Replacements in a minibinder against a BMC domain-containing protein

The target was a BMC domain-containing protein from Bacillaceae.

Target sequence: MRKTVGMIETIGIATAIEATDRMLKTADVKLFQVNKTDPALITTYIAGDVTAVYAAIEVGKQTAEQTGALVAYSVISAADGQTLERLIVE

Starting binder: MSNEEKERYKRELIAGLKAIPGASPSIIKLGELMINSMVNTDSEQSIADFIKEFIEAVKEYVNQ

The predicted pose of the binder on its target:
């Protein structure tokens, strides 16, 4: 039921392309959102099982670090499982 | 732009992405999601400039 979400924020289109391509090829995760802030600040969001998300984020992190373009990364649950189950009555 | 004009513009830009030789489904999805984010906040000219840069970066990446 519960999905894990990973996020990585990078500087530059080229880094975002490589990091995203490698993340999605490395693990069974889905890219579901991308935010662009300023011309070069790009945040990508992936979802999947907890193990897959951690593996993908590690690859994206390493990719961005190689170019000095990593700004941030995070792994979080999409929602509290007990809270989500209680709210999803509909 | 009206919502209908935004949707038409999105389709045109996405078609351009899909035409890039060698671009993987992952890269095309990345571009699509960026376009979706930008059409609500950016000017038509700013989106066009960004997408041109994105396409060139994809071409460079796939030709490595």

Every structure and outcome described here came from a computational prediction, and none was measured in a laboratory.

1. When S26G and F50M were introduced into the starting binder, the predicted verdict for binding was a large improvement. In helix 2, Ser26 had rested on target Leu24, whereas glycine only grazed target Leu24 and Leu31. In helix 3, Met50 kept phenylalanine's contact with target Lys36 but left target Ile13. Binder Met34 now reached both those residues, and binder Ser37 met target Asn35. The trimmer side chains may have let helix 2 settle better, though neither replacement could be credited alone. This mutant became the template, the design on which further replacements were made.

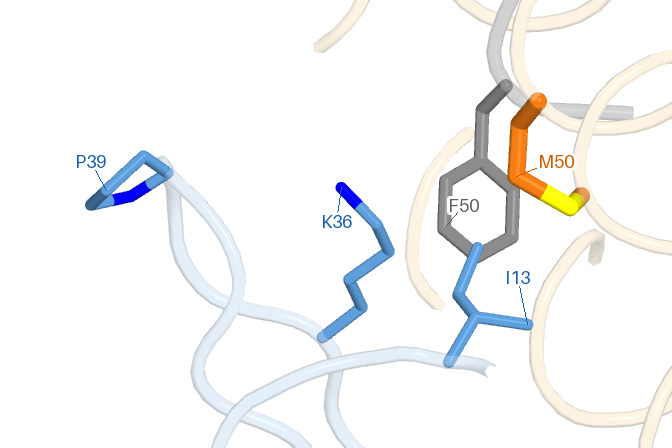
F50M is shown near target Ile13, Lys36 and Pro39, with the old side chain gray, the new one orange and target residues blue. Throughout, dashed lines are the polar contacts of just the one model drawn; the text follows the consensus of the predictions, so the two can differ.

2. What E53R with Y61G did to predicted binding, relative to the template, was reduce it sharply. In helix 3, Glu53 had touched target Ile13, while Tyr61 had lain against target Ile17, Glu18 and Asp21, hydrogen-bonding to the aspartate. The mutant could not be placed reliably on the target. Losing the tyrosine was a plausible cause, but its effect was not separated from that of Arg53.

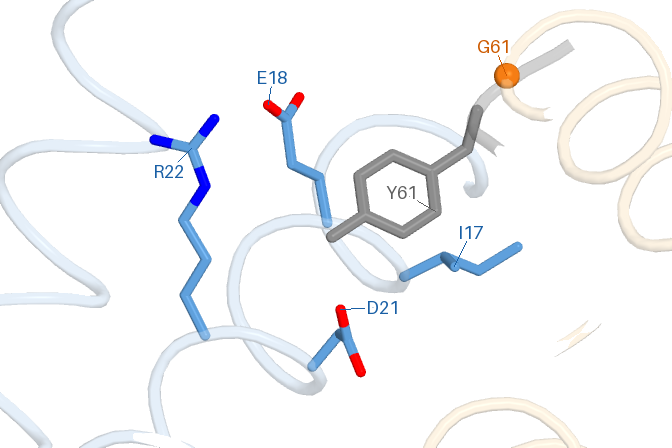
Y61G is shown near target Ile17, Glu18, Asp21 and Arg22.

3. The binder with K29E and M34A was expected to bind less avidly than the template. In helix 2, position 29 touched target Leu31 with either charge. Met34, however, had spanned target Ile13, Val34, Lys36 and Ile42, and alanine merely brushed Val34 and Lys36, probably leaving a largely nonpolar patch unfilled.

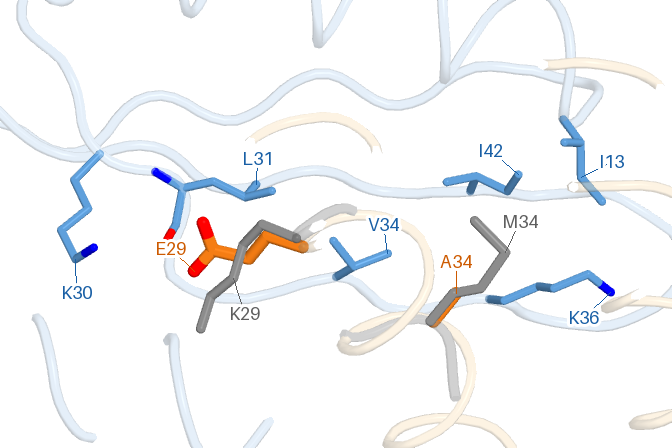
M34A and K29E are shown near target Ile13, Leu31, Val34, Lys36 and Ile42.

4. In the R8E mutant, the modelled interaction was weakened. Neither residue at this helix 1 position made a lasting contact with the target. Even so, binder Met34 lost target Ile42, and binder Ser37 lost both its contact with target Asn35 and a hydrogen bond to the backbone of target Lys36. The charge reversal presumably acted indirectly.

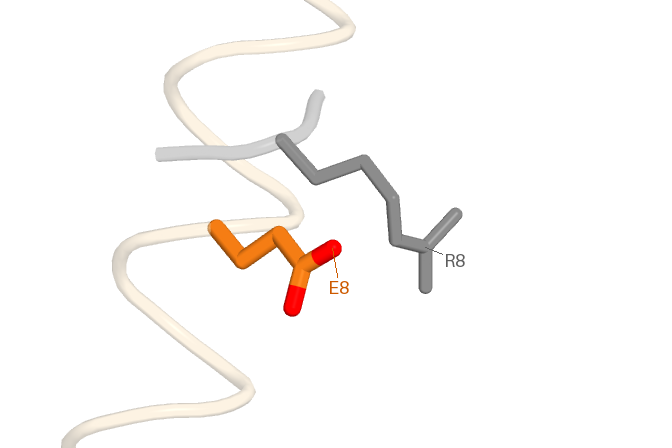
R8E is shown, with no target residue close enough to be drawn.

5. The prediction for G26M with L33R was severely impaired binding. In helix 2, Met26 leaned on target Leu24. Leu33 had covered the target strand from Leu31 to Val34; arginine hydrogen-bonded to the backbone of target Phe32 but gave up target Gln33. Binder Ser24 lost its hydrogen bond to target Asp21, and binder Lys29 and Val58 parted from target Leu31 and Ile17, respectively. Added bulk at either site may have displaced the binder.

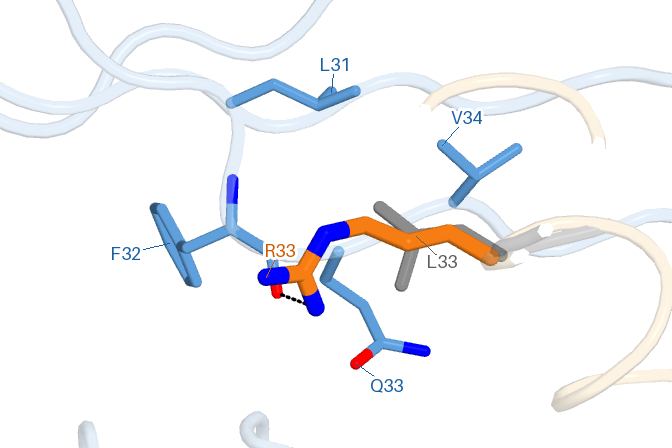
L33R is shown near target Leu31, Phe32, Gln33 and Val34.

6. With D42H and Q64H introduced, the computed verdict was essentially no change. Binder Asp42, in a loop, had sat near the like charge of target Asp38, and histidine touched that residue and hydrogen-bonded to it. Position 64, at the binder's end, had no stable contact either way. The apparently friendlier pairing brought no clear benefit, and the template was kept.

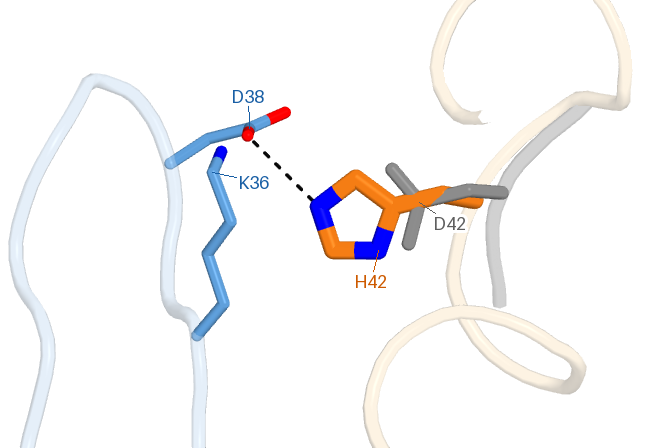
D42H is shown near target Lys36 and Asp38.

7. What G26W did to predicted binding was reduce it greatly. Where glycine had hardly met the target, tryptophan pressed on target Ile17, Thr20, Asp21 and Leu24, and binder Lys29 gained a hydrogen bond to the backbone of target Leu31. But binder Ile27 lost target Ile17 and Asp21, and binder Ser24 lost its hydrogen bond. The large ring seemed to make its contacts by crowding out its neighbours.

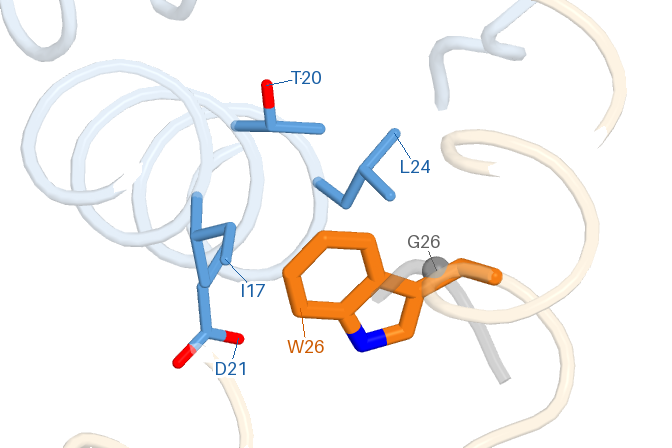
G26W is shown near target Ile17, Thr20, Asp21 and Leu24.

8. The binder with K29L and M34A was predicted to bind less avidly than the template. Leu29 touched target Leu31 as lysine had, while binder Leu30 lost that contact. Ala34 retained only a faint touch on target Val34, again suggesting that a methyl group was too short to stand in for methionine.

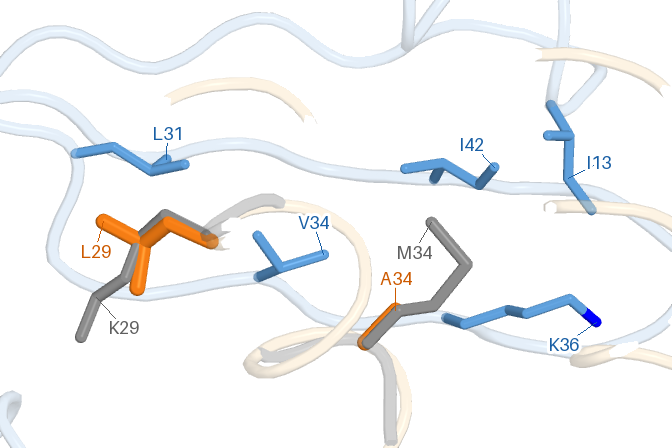
M34A and K29L are shown near target Ile13, Leu31, Val34, Lys36 and Ile42.

9. In the mutant with M34I and Y61R, the computed interaction was greatly weakened. Of methionine's target partners, the shorter, branched Ile34 kept only Val34. Arg61 formed salt bridges with target Glu18 and Asp21, but left target Ile17 and lay near the positive target residues Arg22 and Lys25. Binder Lys29 also lost target Leu31. Lost packing and charge repulsion may together have outweighed the salt bridges.

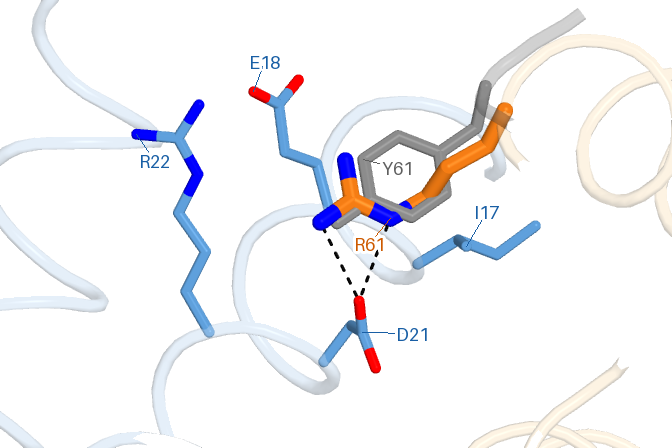
Y61R is shown near target Ile17, Glu18, Asp21 and Arg22.

10. For A23I with M34A, the prediction was impaired binding. Loop position 23 made no consistent target contact before or after. Ala34 only skimmed target Val34, and binder Met38 came away from target Lys36. M34A had now fared worse alongside three different replacements, which pointed to the missing methionine, although it was never tested alone.

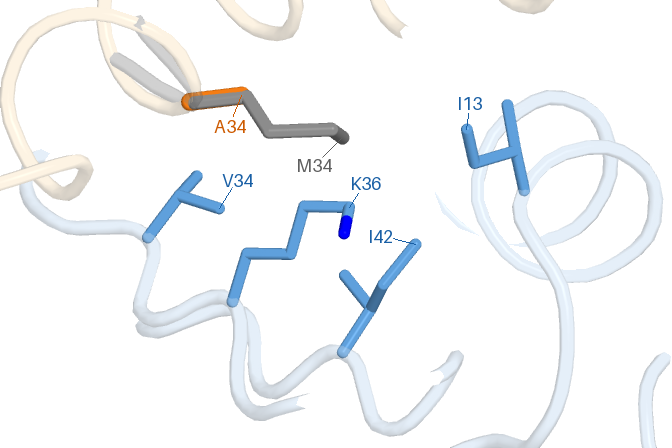
M34A is shown near target Ile13, Val34, Lys36 and Ile42.

11. When I27H and M50D were introduced, the predicted verdict was a large impairment. Ile27, in helix 2, had nestled against target Ile17 and Asp21; histidine scarcely reached them, and binder Ser24 lost its hydrogen bond. Asp50 stayed against target Lys36 and added a salt bridge, which apparently could not repay the cost of making both nonpolar positions polar.

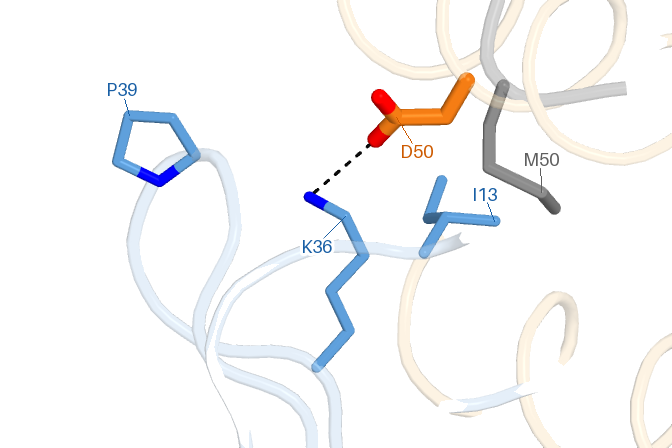
M50D is shown near target Ile13, Lys36 and Pro39.

12. The effect of L30T with A57M was to reduce predicted binding drastically. Leu30, in helix 2, had bridged Ile17 and Thr20 on the target's helix and Leu31 and Val34 on its strand. Ala57, in helix 3, had sat against target Ala14. No trustworthy arrangement emerged for the mutant, so a gap left by the small, polar threonine and crowding by methionine both remained possible causes.

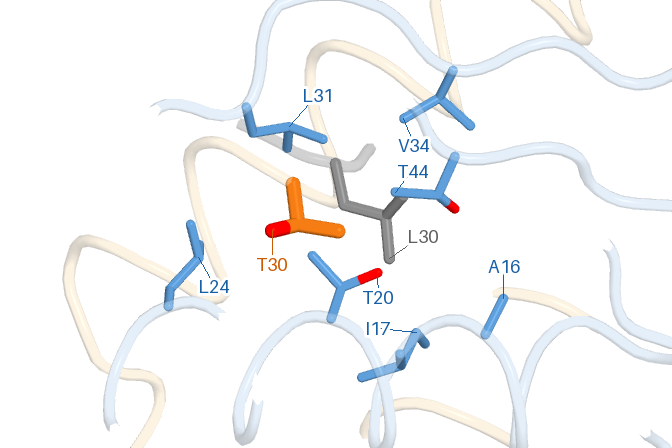
L30T is shown near target Ile17, Thr20, Leu31 and Val34.

13. The binder with V39L was expected to bind more avidly than the template. Neither valine nor leucine at this helix 2 position steadily engaged the target, and binder Ser37 lost target Asn35, so the contacts did not explain the gain. Leucine generally suits a helix better than valine and may have steadied the binder's fold. This mutant became the template.

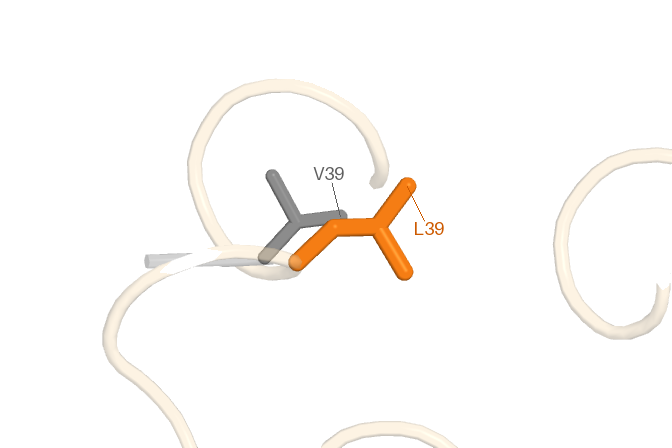
V39L is shown, with no target residue near enough to appear.

14. In the L33Q mutant, the modelled interaction was greatly weakened relative to the new template. Glutamine held on to target Leu31 and Val34 but lost target Phe32 and Gln33, and binder Met34 lost target Ile42. As a lone replacement, it suggested that this strand was better covered by leucine than by a polar side chain.

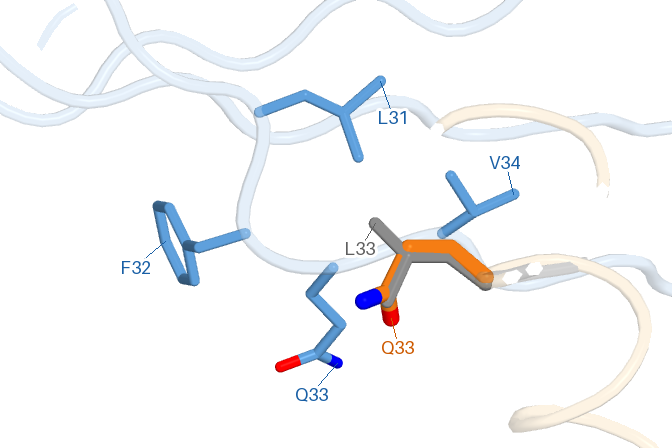
L33Q is shown near target Leu31, Phe32, Gln33 and Val34.

15. The prediction for Y61H was impaired binding. Histidine preserved the contacts with target Ile17, Glu18 and Asp21, including the hydrogen bond, while binder Ser37 and Met50 gained target Asn35 and Ile13, respectively. The contacts thus gave no clear reason for the decline; perhaps tyrosine's larger ring covered the same surface more fully.

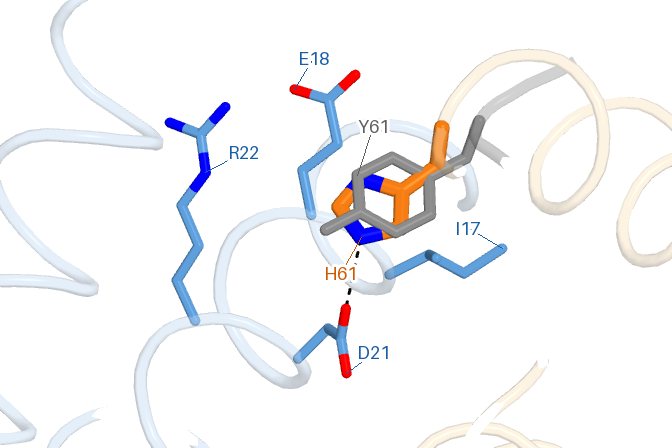
Y61H is shown near target Ile17, Glu18, Asp21 and Arg22.

16. With I27M and E53D introduced, the computed verdict was a large impairment. Met27 still lay on target Ile17 and Asp21, but the shorter Asp53 hardly reached target Ile13. Binder Ser24 lost its hydrogen bond and binder Met34 lost target Ile42, although binder Ser37 regained target Asn35. Both replacements conserved chemical character, so shape and reach probably mattered.

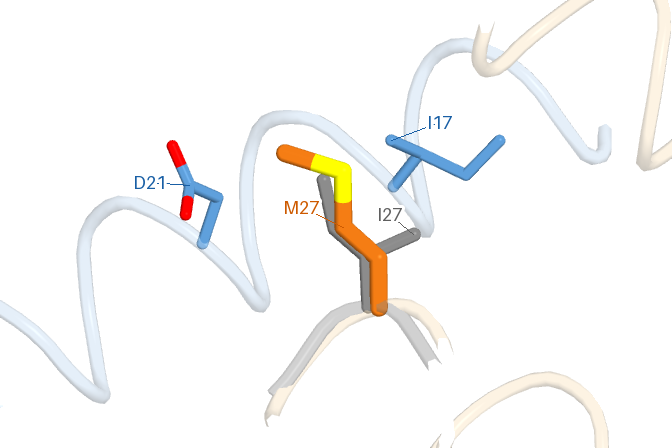
I27M is shown near target Ile17 and Asp21.

17. What E53N did to predicted binding was reduce it. Asparagine made only glancing contact with target Ile13, and binder Met50 slipped off target Lys36. Since aspartate had also fallen short of Ile13 while keeping the charge, glutamate's extra methylene seemed the useful feature.

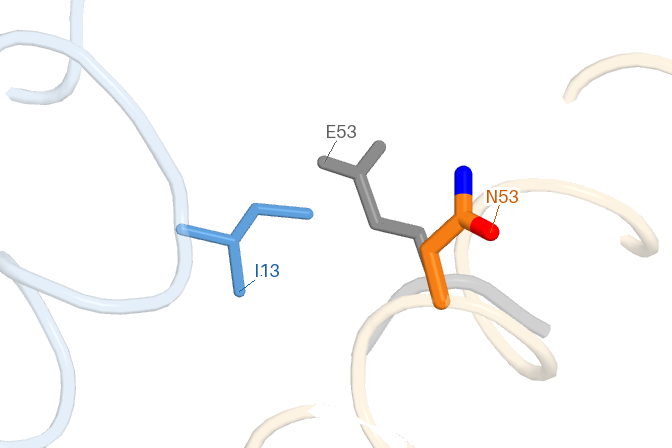
E53N is shown near target Ile13.

18. The binder with D42N was expected to bind about as avidly as the template. Asparagine removed the like charge beside target Asp38 and touched that residue only lightly. As with histidine, the result implied that this repulsion cost little, and the replacement was not carried forward.

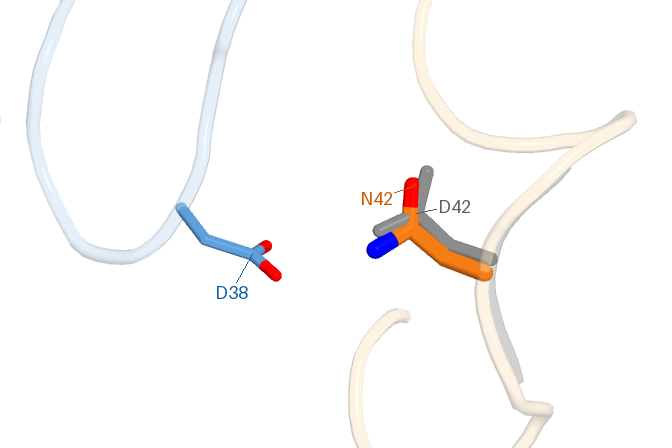
D42N is shown near target Asp38.

The best design overall was mutant 13, which carried S26G, V39L and F50M and was predicted to bind far better than the starting binder.

Its sequence: MSNEEKERYKRELIAGLKAIPGASPGIIKLGELMINSMLNTDSEQSIADMIKEFIEAVKEYVNQ

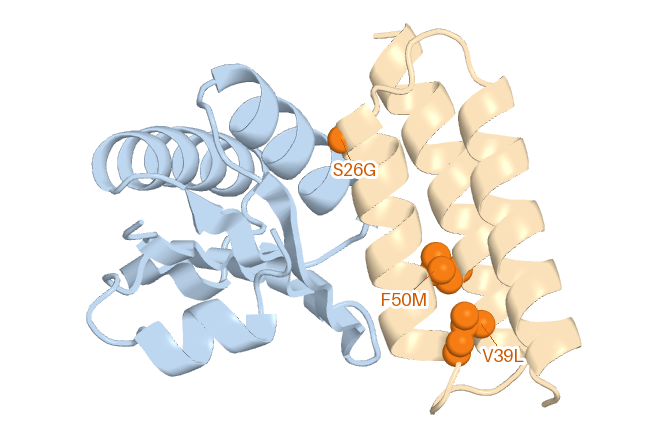
The whole final complex is shown with the target pale blue, the binder pale orange and the side chains changed by S26G, V39L and F50M as orange spheres.

The predictions favored a binder that laid nonpolar side chains across the target's helix and neighbouring strands. From binder helix 2, Ile27 met target Ile17, Leu30 bridged helix and strand, Leu33 covered target Leu31 through Val34, and the long Met34 reached target Ile13 and Ile42. From helix 3, Phe54 and Val58 lay on target Ile17, and Glu53 extended to target Ile13. Binder Met38 and Met50 rested on target Lys36, while binder Ser24 and the aromatic Tyr61 hydrogen-bonded to target Asp21. Glycine at 26 and methionine at 50 were favored as a pair, leucine at 39 helped without steady contact, and position 42 tolerated both alternatives tried.

The predictions disfavored bulk at binder position 26, polar residues at 33, charge reversal at 8, shorter side chains at 34 and 53, and replacement of Tyr61. Mutants that altered Ile27 or Leu30 also fared badly, though these changes, like those at 34, always came with another. New salt bridges and hydrogen bonds did not rescue predicted binding when the existing packing was lost.